# Mutations at the interface of a minibinder and a Spirulina M67 family peptidase

The target was an M67 family peptidase from Spirulina.

Target sequence: MVLCLTAAHTEALCVHSQQAYPEECCGVLLGHWVAGDGIVVEVVAMANVWGQGDLGDLAALGDRDGTDRRRNFALDPQAFLEIQRTARDRQQSILGIYHSHPDHPAVPSEFDRAIAWPEYHYLILAIDQGEKVTMKNWQLDDQGYFQPVPLHLANP

Starting binder sequence: MRKKRRMSFEELMEELMEIVKKNGDKKSDPELEEEAKKLFKENGVSERQAAVLIYFFRMFLAKYR

Backbone model:
């Protein structure tokens, strides 16, 4: 099982992470499941809404600063529902979620694991000092721990 | 193919919206959150995942009530 991206998708992800630096960026990967592989057809950038509204129990799971988008991210629920509806109308699936780690490795945190869903890929972009971007893809196993999942670059 | 499955994140989000639409003007916020938590328990949602879903649910209550 792999996640397949084009060069154009990779560029869009890099640009989004660079533009958001030093804050975490996030968004959604849309496409198709083909024989267990995820074939991305669209990268949908989303606003990081961490710290908007009552965080409730989320504050205990994330870093202690409830407004620090440099170390935390949250998707906008209304925007996510709109993306879900639009994808369904186009016969596409949400394959996964992406987010960036400014100045930290592309390795899931305990927060990333705690909020993750087993059906999604989790694409993490490490962005070093706002310039160098490294990507790794992850998915929860049956025990609820992230395992690396190969990224495959499709030719244009 | 196995037929045993839990609700996906997307299905849970749709059910949260239905709770707000159906009972949003009839019940208090704590009562609506209890309905949401019951849904999570019935579908094997972890306590940590529930915290994320409750955060989203509160945003639904603010917008769609």
């Amino acid at each position: 099982m792999v996640l397949c991206l084009t060069a154009a998708h990779t560029e869009a992800l890099c640009v989004h992470s660079q533009q958001a630096y030093p804050e975490e960026c996030c968004g959604v990967l849309l496409g198709h499941w083909v024989a267990g592989d995820g074939i991305v057809v669209e990268v949908v950038a989303m606003a990081n809404v961490w710290g908007q509204g009552d965080l409730g129990d989320l504050a205990a799971l994330g870093d202690r600063d409830g407004t620090d988008r440099r170390r935390n991210f949250a998707l906008d629920p209304q925007a996510f529902l709109e993306i879900q509806r639009t994808a369904r109308d186009r016969q596409q699936s949400i394959l996964g979620i992406y987010h960036s780690h400014p100045d930290h490795p592309a390795v899931p945190s305990e927060f990333d694991r705690a909020i993750a869903w087993p059906e999604y890929h989790y694409l993490i972009l490490a962005i070093d000092q706002g310039e160098k971007v490294t990507m790794k893809n992850w998915q929860l196993d049956d025990q609820g721990y992230f395992q690396p999942v190969p990224l495959h670059l499709a030719n244009p | 193919m196995r037929k045993k499955r839990r609700m996906s994140f997307e299905e849970l989000m749709e059910e949260l919206m239905e709770i707000v639409k159906k009972n949003g003007d009839k019940k208090s916020d704590p009562e609506l959150e209890e309905e949401a938590k019951k849904l999570f328990k019935e579908n094997g949602v972890s306590e940590r995942q529930a915290a994320v879903l409750i955060y989203f649910f509160r945003m639904f209550l603010a917008k769609y009530r």

All structures and binding changes described here were predicted computationally, not observed in experiments.

## Contacts around target Trp117 and Leu58

The first variant put leucine in place of binder Phe9 and glutamate in place of Tyr55. Phe9 had rested against target Phe80, Trp117 and Tyr120, and Tyr55 against target Asp54, Leu55, Leu58 and Ala74. According to the model, the pair likely diminished binding. The binder could not be placed reliably, and neither mutation could be blamed alone.

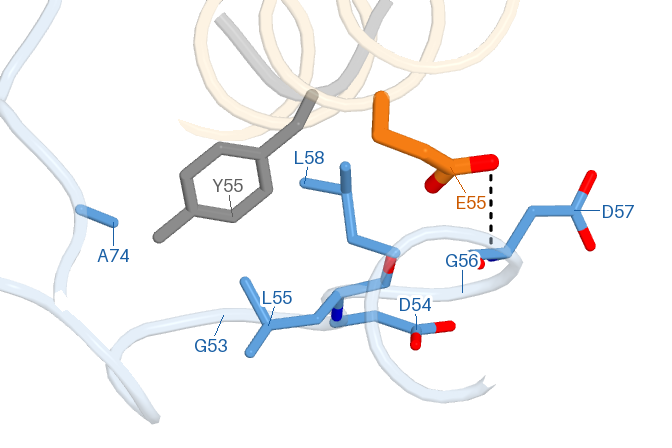
Glutamate (orange) in place of Tyr55 (gray), with target residues including Asp54, Leu55 and Leu58 in blue. Here and below, any dashes link polar atoms that lie close in one sampled model; only those that persist from model to model count as bonds in the text.

Glutamate in place of Leu53 altered a side chain that lay against target Trp117. The predicted outcome was a large loss of binding. No dependable structure emerged, but a charge would probably suit the tryptophan's nonpolar face poorly.

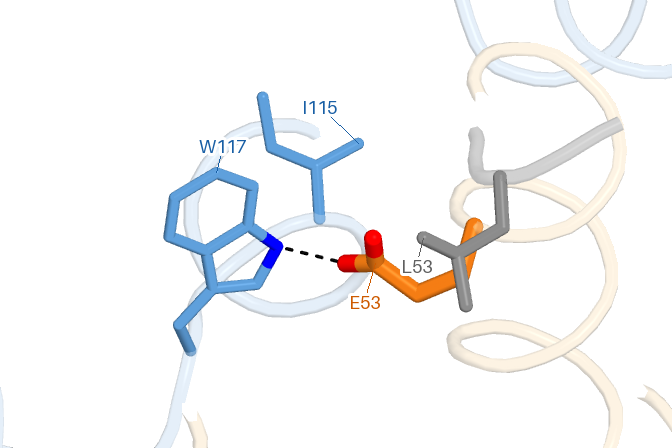
Glutamate in place of Leu53, beside target Ile115 and Trp117.

Isoleucine in place of Ala51 came with glutamine in place of Phe60. Ala51 had grazed target Asp57, Leu58 and Leu61, while Phe60 had covered target Pro77 and Leu81. The double change was neutral for predicted binding. Ile51 engaged all three neighbors and Gln60 kept only Leu81, so a gain and a loss may have cancelled.

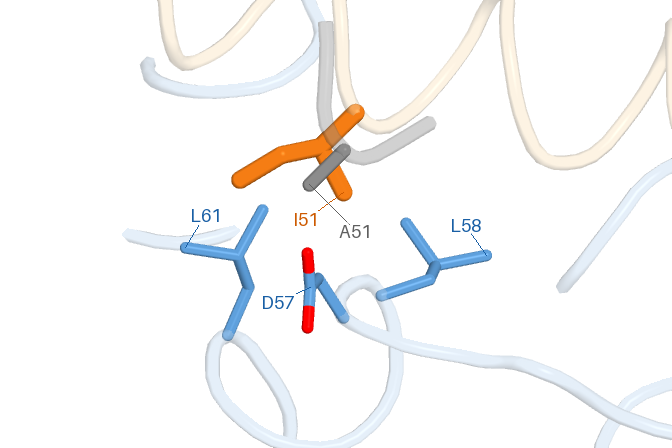
Isoleucine in place of Ala51, beside target Asp57, Leu58 and Leu61.

Tryptophan in place of Val52 enlarged a residue that touched target Ile115. All told, the variant was predicted to bind no differently. The ring additionally reached target Trp50, Leu58, Phe73, Ala74 and Phe111, suggesting that there was room here but that extra contact alone was insufficient.

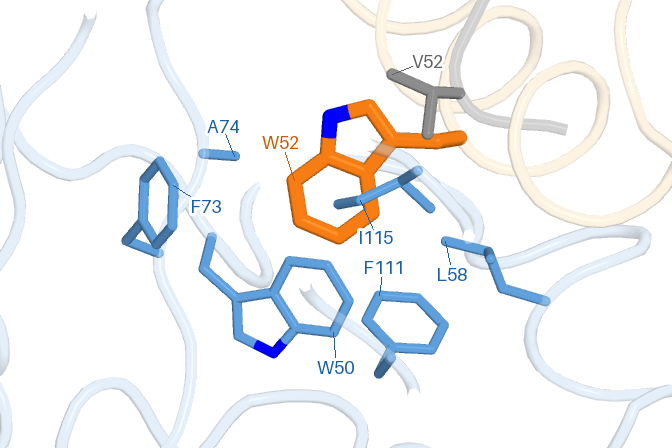
Tryptophan in place of Val52, among target residues including Trp50, Phe73, Phe111 and Ile115.

## The target helix around Gln78 and Gln84

Glutamine in place of Glu10 removed a charge that lay against target Phe80, Gln84, Ile94 and Tyr120. With it, the modelled complex appeared as stable as that of the parent sequence, the best design so far. Gln10 kept the Gln84 contact and a hydrogen bond to Tyr120, so the charge seemed dispensable.

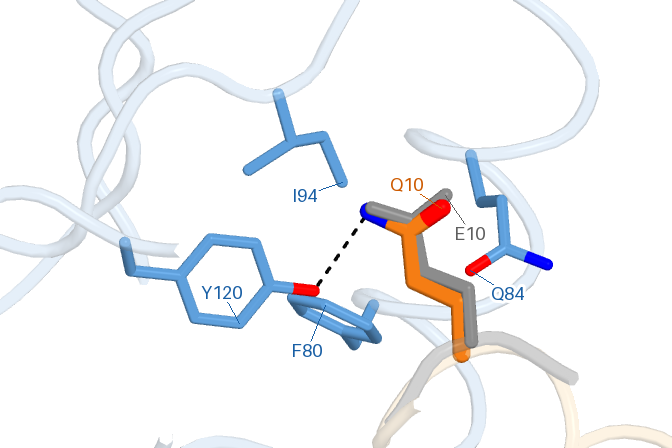
Glutamine in place of Glu10, with target Phe80, Gln84, Ile94 and Tyr120.

Methionine in place of Tyr64 exchanged a ring that leaned on target Gln78. The mutation essentially left predicted binding where it was. Met64 found no lasting partner, implying that the original contact contributed little.

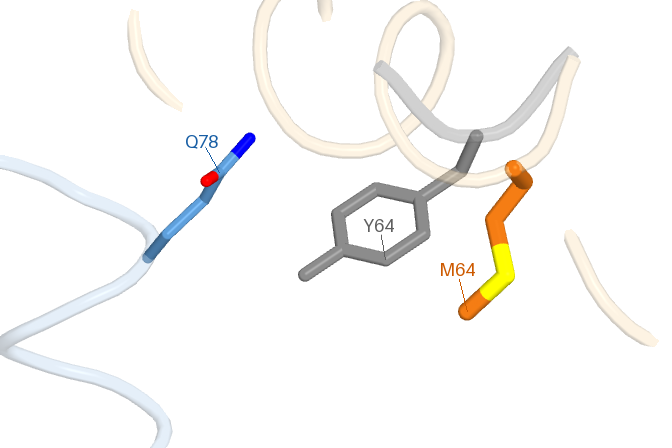
Methionine in place of Tyr64, near target Gln78.

## The middle of the binder's third helix

Threonine in place of Leu53 shortened the side chain facing target Trp117. From what the model indicated, this likely diminished binding. The binder's placement was uncertain, but the threonine and glutamate results together suggested a need for a sizeable nonpolar residue.

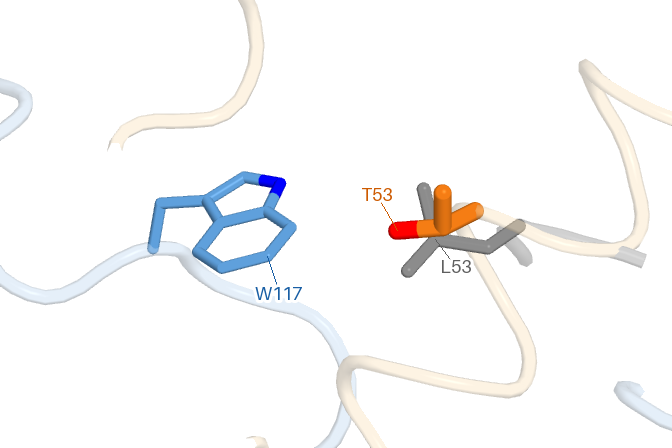
Threonine in place of Leu53, beside target Trp117.

Valine in place of Ala51 added bulk where the binder only brushed target Asp57, Leu58 and Leu61. The outcome was a predicted gain in binding, and the variant became the parent sequence. Val51 settled against all three, probably filling a small, largely hydrophobic gap, although binder Arg58 lost its salt bridge to target Asp54.

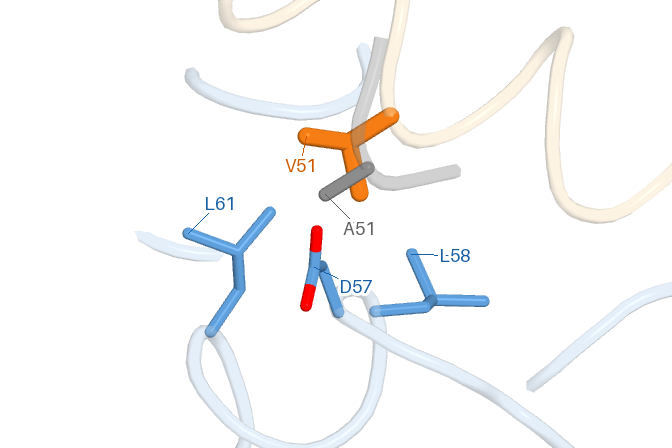
Valine in place of Ala51, with target Asp57, Leu58 and Leu61.

Aspartate in place of Tyr55 removed a ring that now touched target Leu55, Leu58 and Pro77 and hydrogen-bonded to the backbone of target Leu75. The change badly hurt predicted binding. No trustworthy arrangement resulted. A short acid presumably could not cover the leucines and may have been repelled by target Asp54 and Asp57.

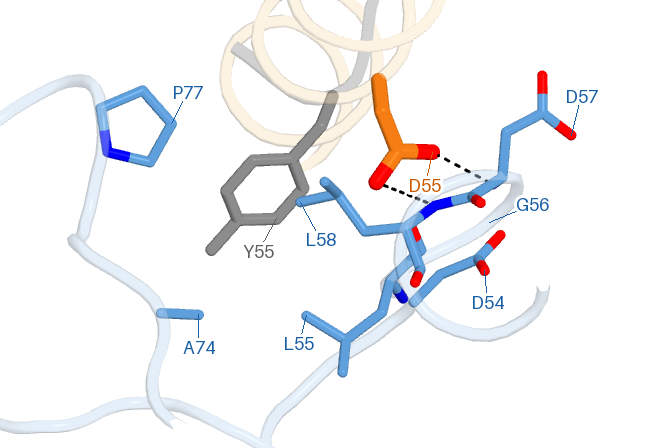
Aspartate in place of Tyr55, with target residues including Asp54, Leu55, Leu58 and Pro77.

## The target surface from Pro77 to Arg88

Tyrosine in place of Glu14 changed a residue that hydrogen-bonded to target Gln84 and formed salt bridges with target Arg85 and Arg88. Overall, the variant was expected to bind more weakly. Tyr14 held no persistent contact, pointing to lost charge pairing as the likely cause.

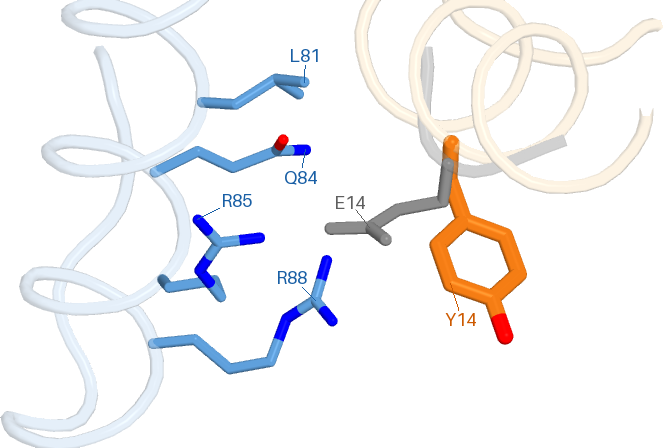
Tyrosine in place of Glu14, near target Leu81, Gln84, Arg85 and Arg88.

Valine in place of Phe56 shrank a side chain spanning target Pro77 and Phe80. Carrying it, the modelled complex appeared less stable than that of the parent sequence. Val56 reached only Pro77, and its short, beta-branched side chain may also have suited the helix poorly.

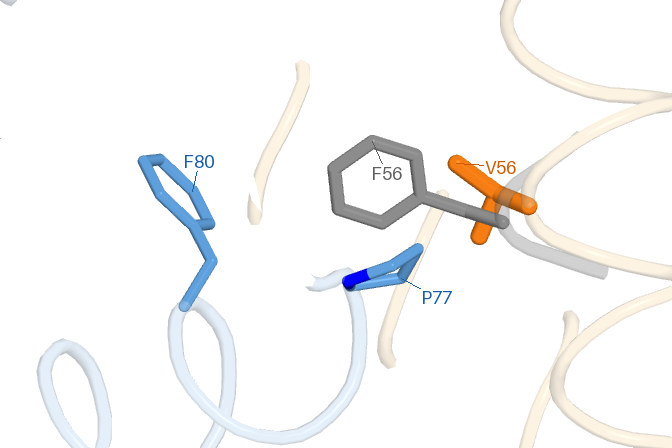
Valine in place of Phe56, beside target Pro77 and Phe80.

Leucine in place of Phe60 exchanged the ring lying over target Pro77 and Leu81. Put simply, it pushed predicted binding sharply upward, and it joined Val51 in the parent sequence. Leu60 kept both partners, so its contacts did not explain so large a gain. A smaller residue may have let the helices seat better, since binder Met13 now met Pro77 and Phe9 regained a backbone hydrogen bond to target Glu119.

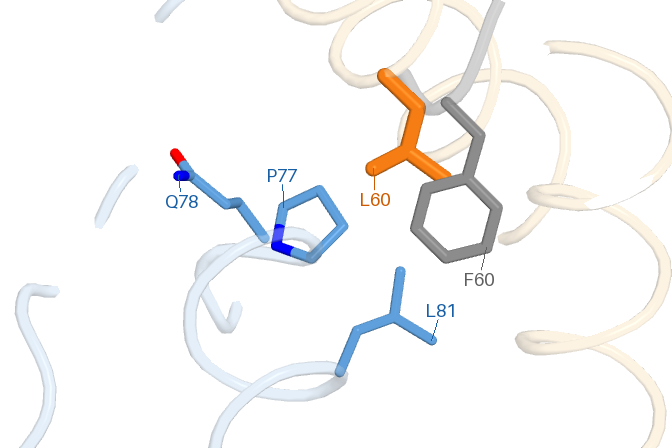
Leucine in place of Phe60, with target Pro77, Gln78 and Leu81.

## Along the third helix and its preceding loop

Asparagine in place of Val52 made the residue touching target Ile115 polar. By the model's account, it likely diminished binding. Asn52 still met Ile115, but an amide probably matched that hydrocarbon poorly, and the binder's first helix lost hydrogen bonds to target Gln84 and Glu119.

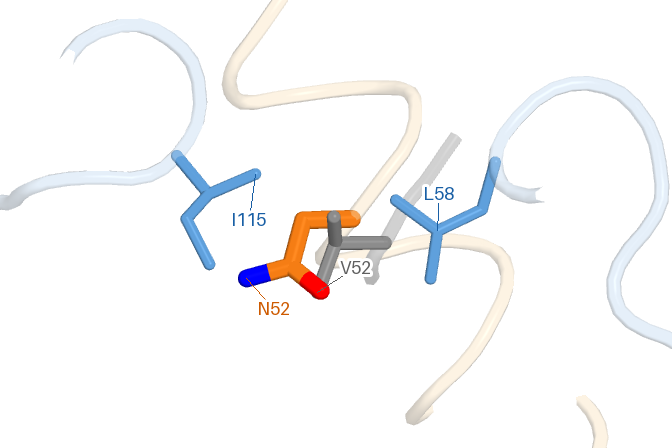
Asparagine in place of Val52, near target Leu58 and Ile115.

Arginine in place of Ser46, a loop residue that skimmed target Ala114, was paired with histidine in place of Leu60, which sat on target Pro77 and Leu81. The computed outcome was a severe loss of binding. The complex had no reliable geometry. Histidine may have been too polar for its patch, but its effect could not be separated from the arginine's.

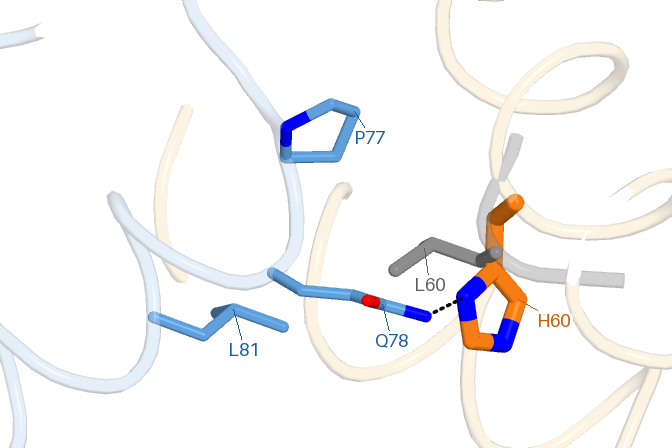
Histidine in place of Leu60, with target Pro77, Gln78 and Leu81.

Valine in place of Phe56 was also tested in the updated parent sequence, where the ring touched only target Pro77. The change hurt predicted binding here too. Val56 retained that contact, while binder Tyr55 lost a hydrogen bond to the backbone of target Gly51. Losing Phe80 was therefore unlikely to be valine's only drawback.

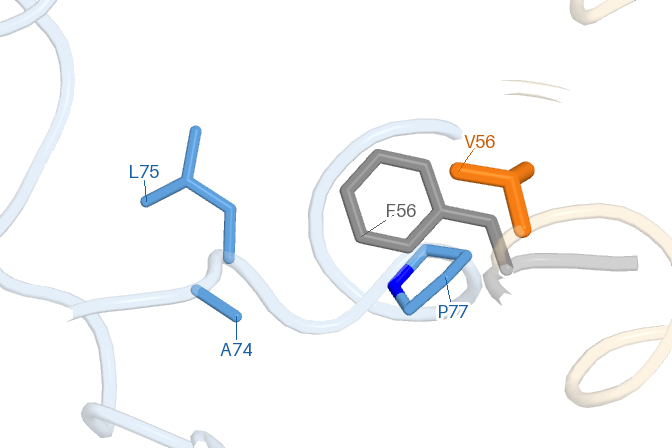
Valine in place of Phe56, near target Ala74, Leu75 and Pro77.

## The binder's first helix

Lysine in place of Glu14 reversed the charge of a residue bonded to target Gln84 and Arg88. All told, the variant was predicted to bind far more weakly. Lys14 made only glancing contact with target Leu81. Repulsion from the nearby arginines could explain a greater penalty than that for uncharged tyrosine.

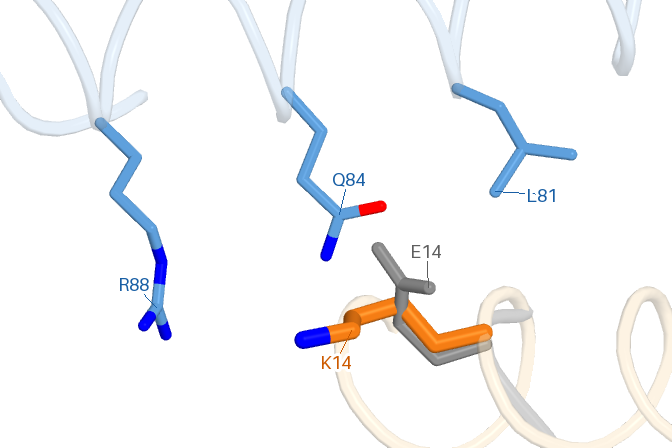
Lysine in place of Glu14, near target Leu81, Gln84 and Arg88.

Histidine in place of Phe9 was combined with methionine in place of Phe56. Phe9 had nestled among target Phe80, Trp117 and Tyr120, and Phe56 against target Pro77. Carrying both mutations, the modelled complex appeared more stable than that of the parent sequence, and both were kept. Each residue preserved its predecessor's contacts, and His9 added a hydrogen bond to Tyr120 as binder Glu10 lost its own. The new bond or methionine's flexibility may have helped, but neither mutation was tested alone.

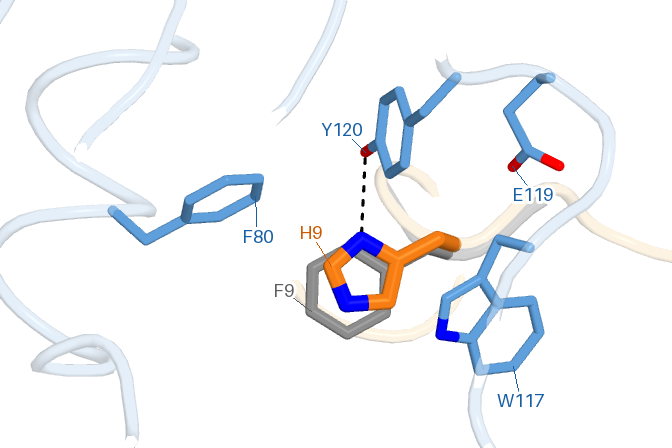
Histidine in place of Phe9, among target Phe80, Trp117, Glu119 and Tyr120.

## The interface as a whole

The best design carried His9, Val51, Met56 and Leu60. It had a confidently modelled interface and was predicted to bind far better than the starting binder.

Final binder sequence: MRKKRRMSHEELMEELMEIVKKNGDKKSDPELEEEAKKLFKENGVSERQAVVLIYMFRMLLAKYR

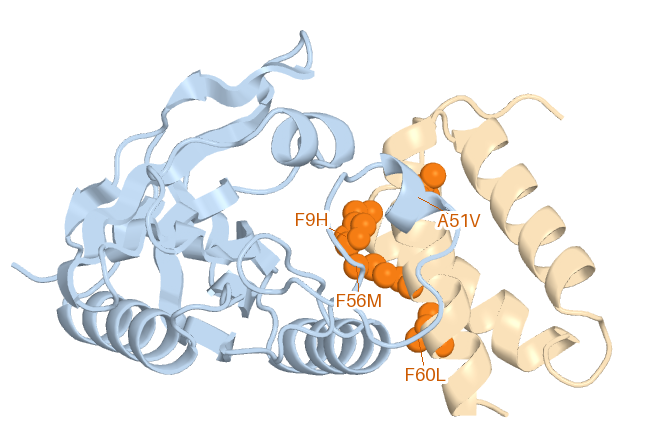
The final complex, with the target in pale blue, the binder in pale orange and the mutated side chains as orange spheres.

The predictions favored a largely nonpolar face on the binder's third helix: valine at 51 against target Leu58 and Leu61, a hydrophobic residue at 52 against Ile115, and leucine at 53 against Trp117. Tyrosine at 55 offered both a ring for the target's leucines and hydrogen bonding to its loop backbone. Over target Pro77, the model preferred leucine to phenylalanine at 60, and a side chain longer than valine at 56.

On the binder's first helix, the predictions favored glutamate at 14 opposite target Arg88 and a ring at 9 among the target's aromatic residues, with histidine there faring best alongside Met56. Binder positions 10 and 64 tolerated the mutations tried. The choices to avoid, by the same predictions, were acids at 53 or 55, small polar residues at 52 or 53, valine at 56, and removal or reversal of the negative charge at 14.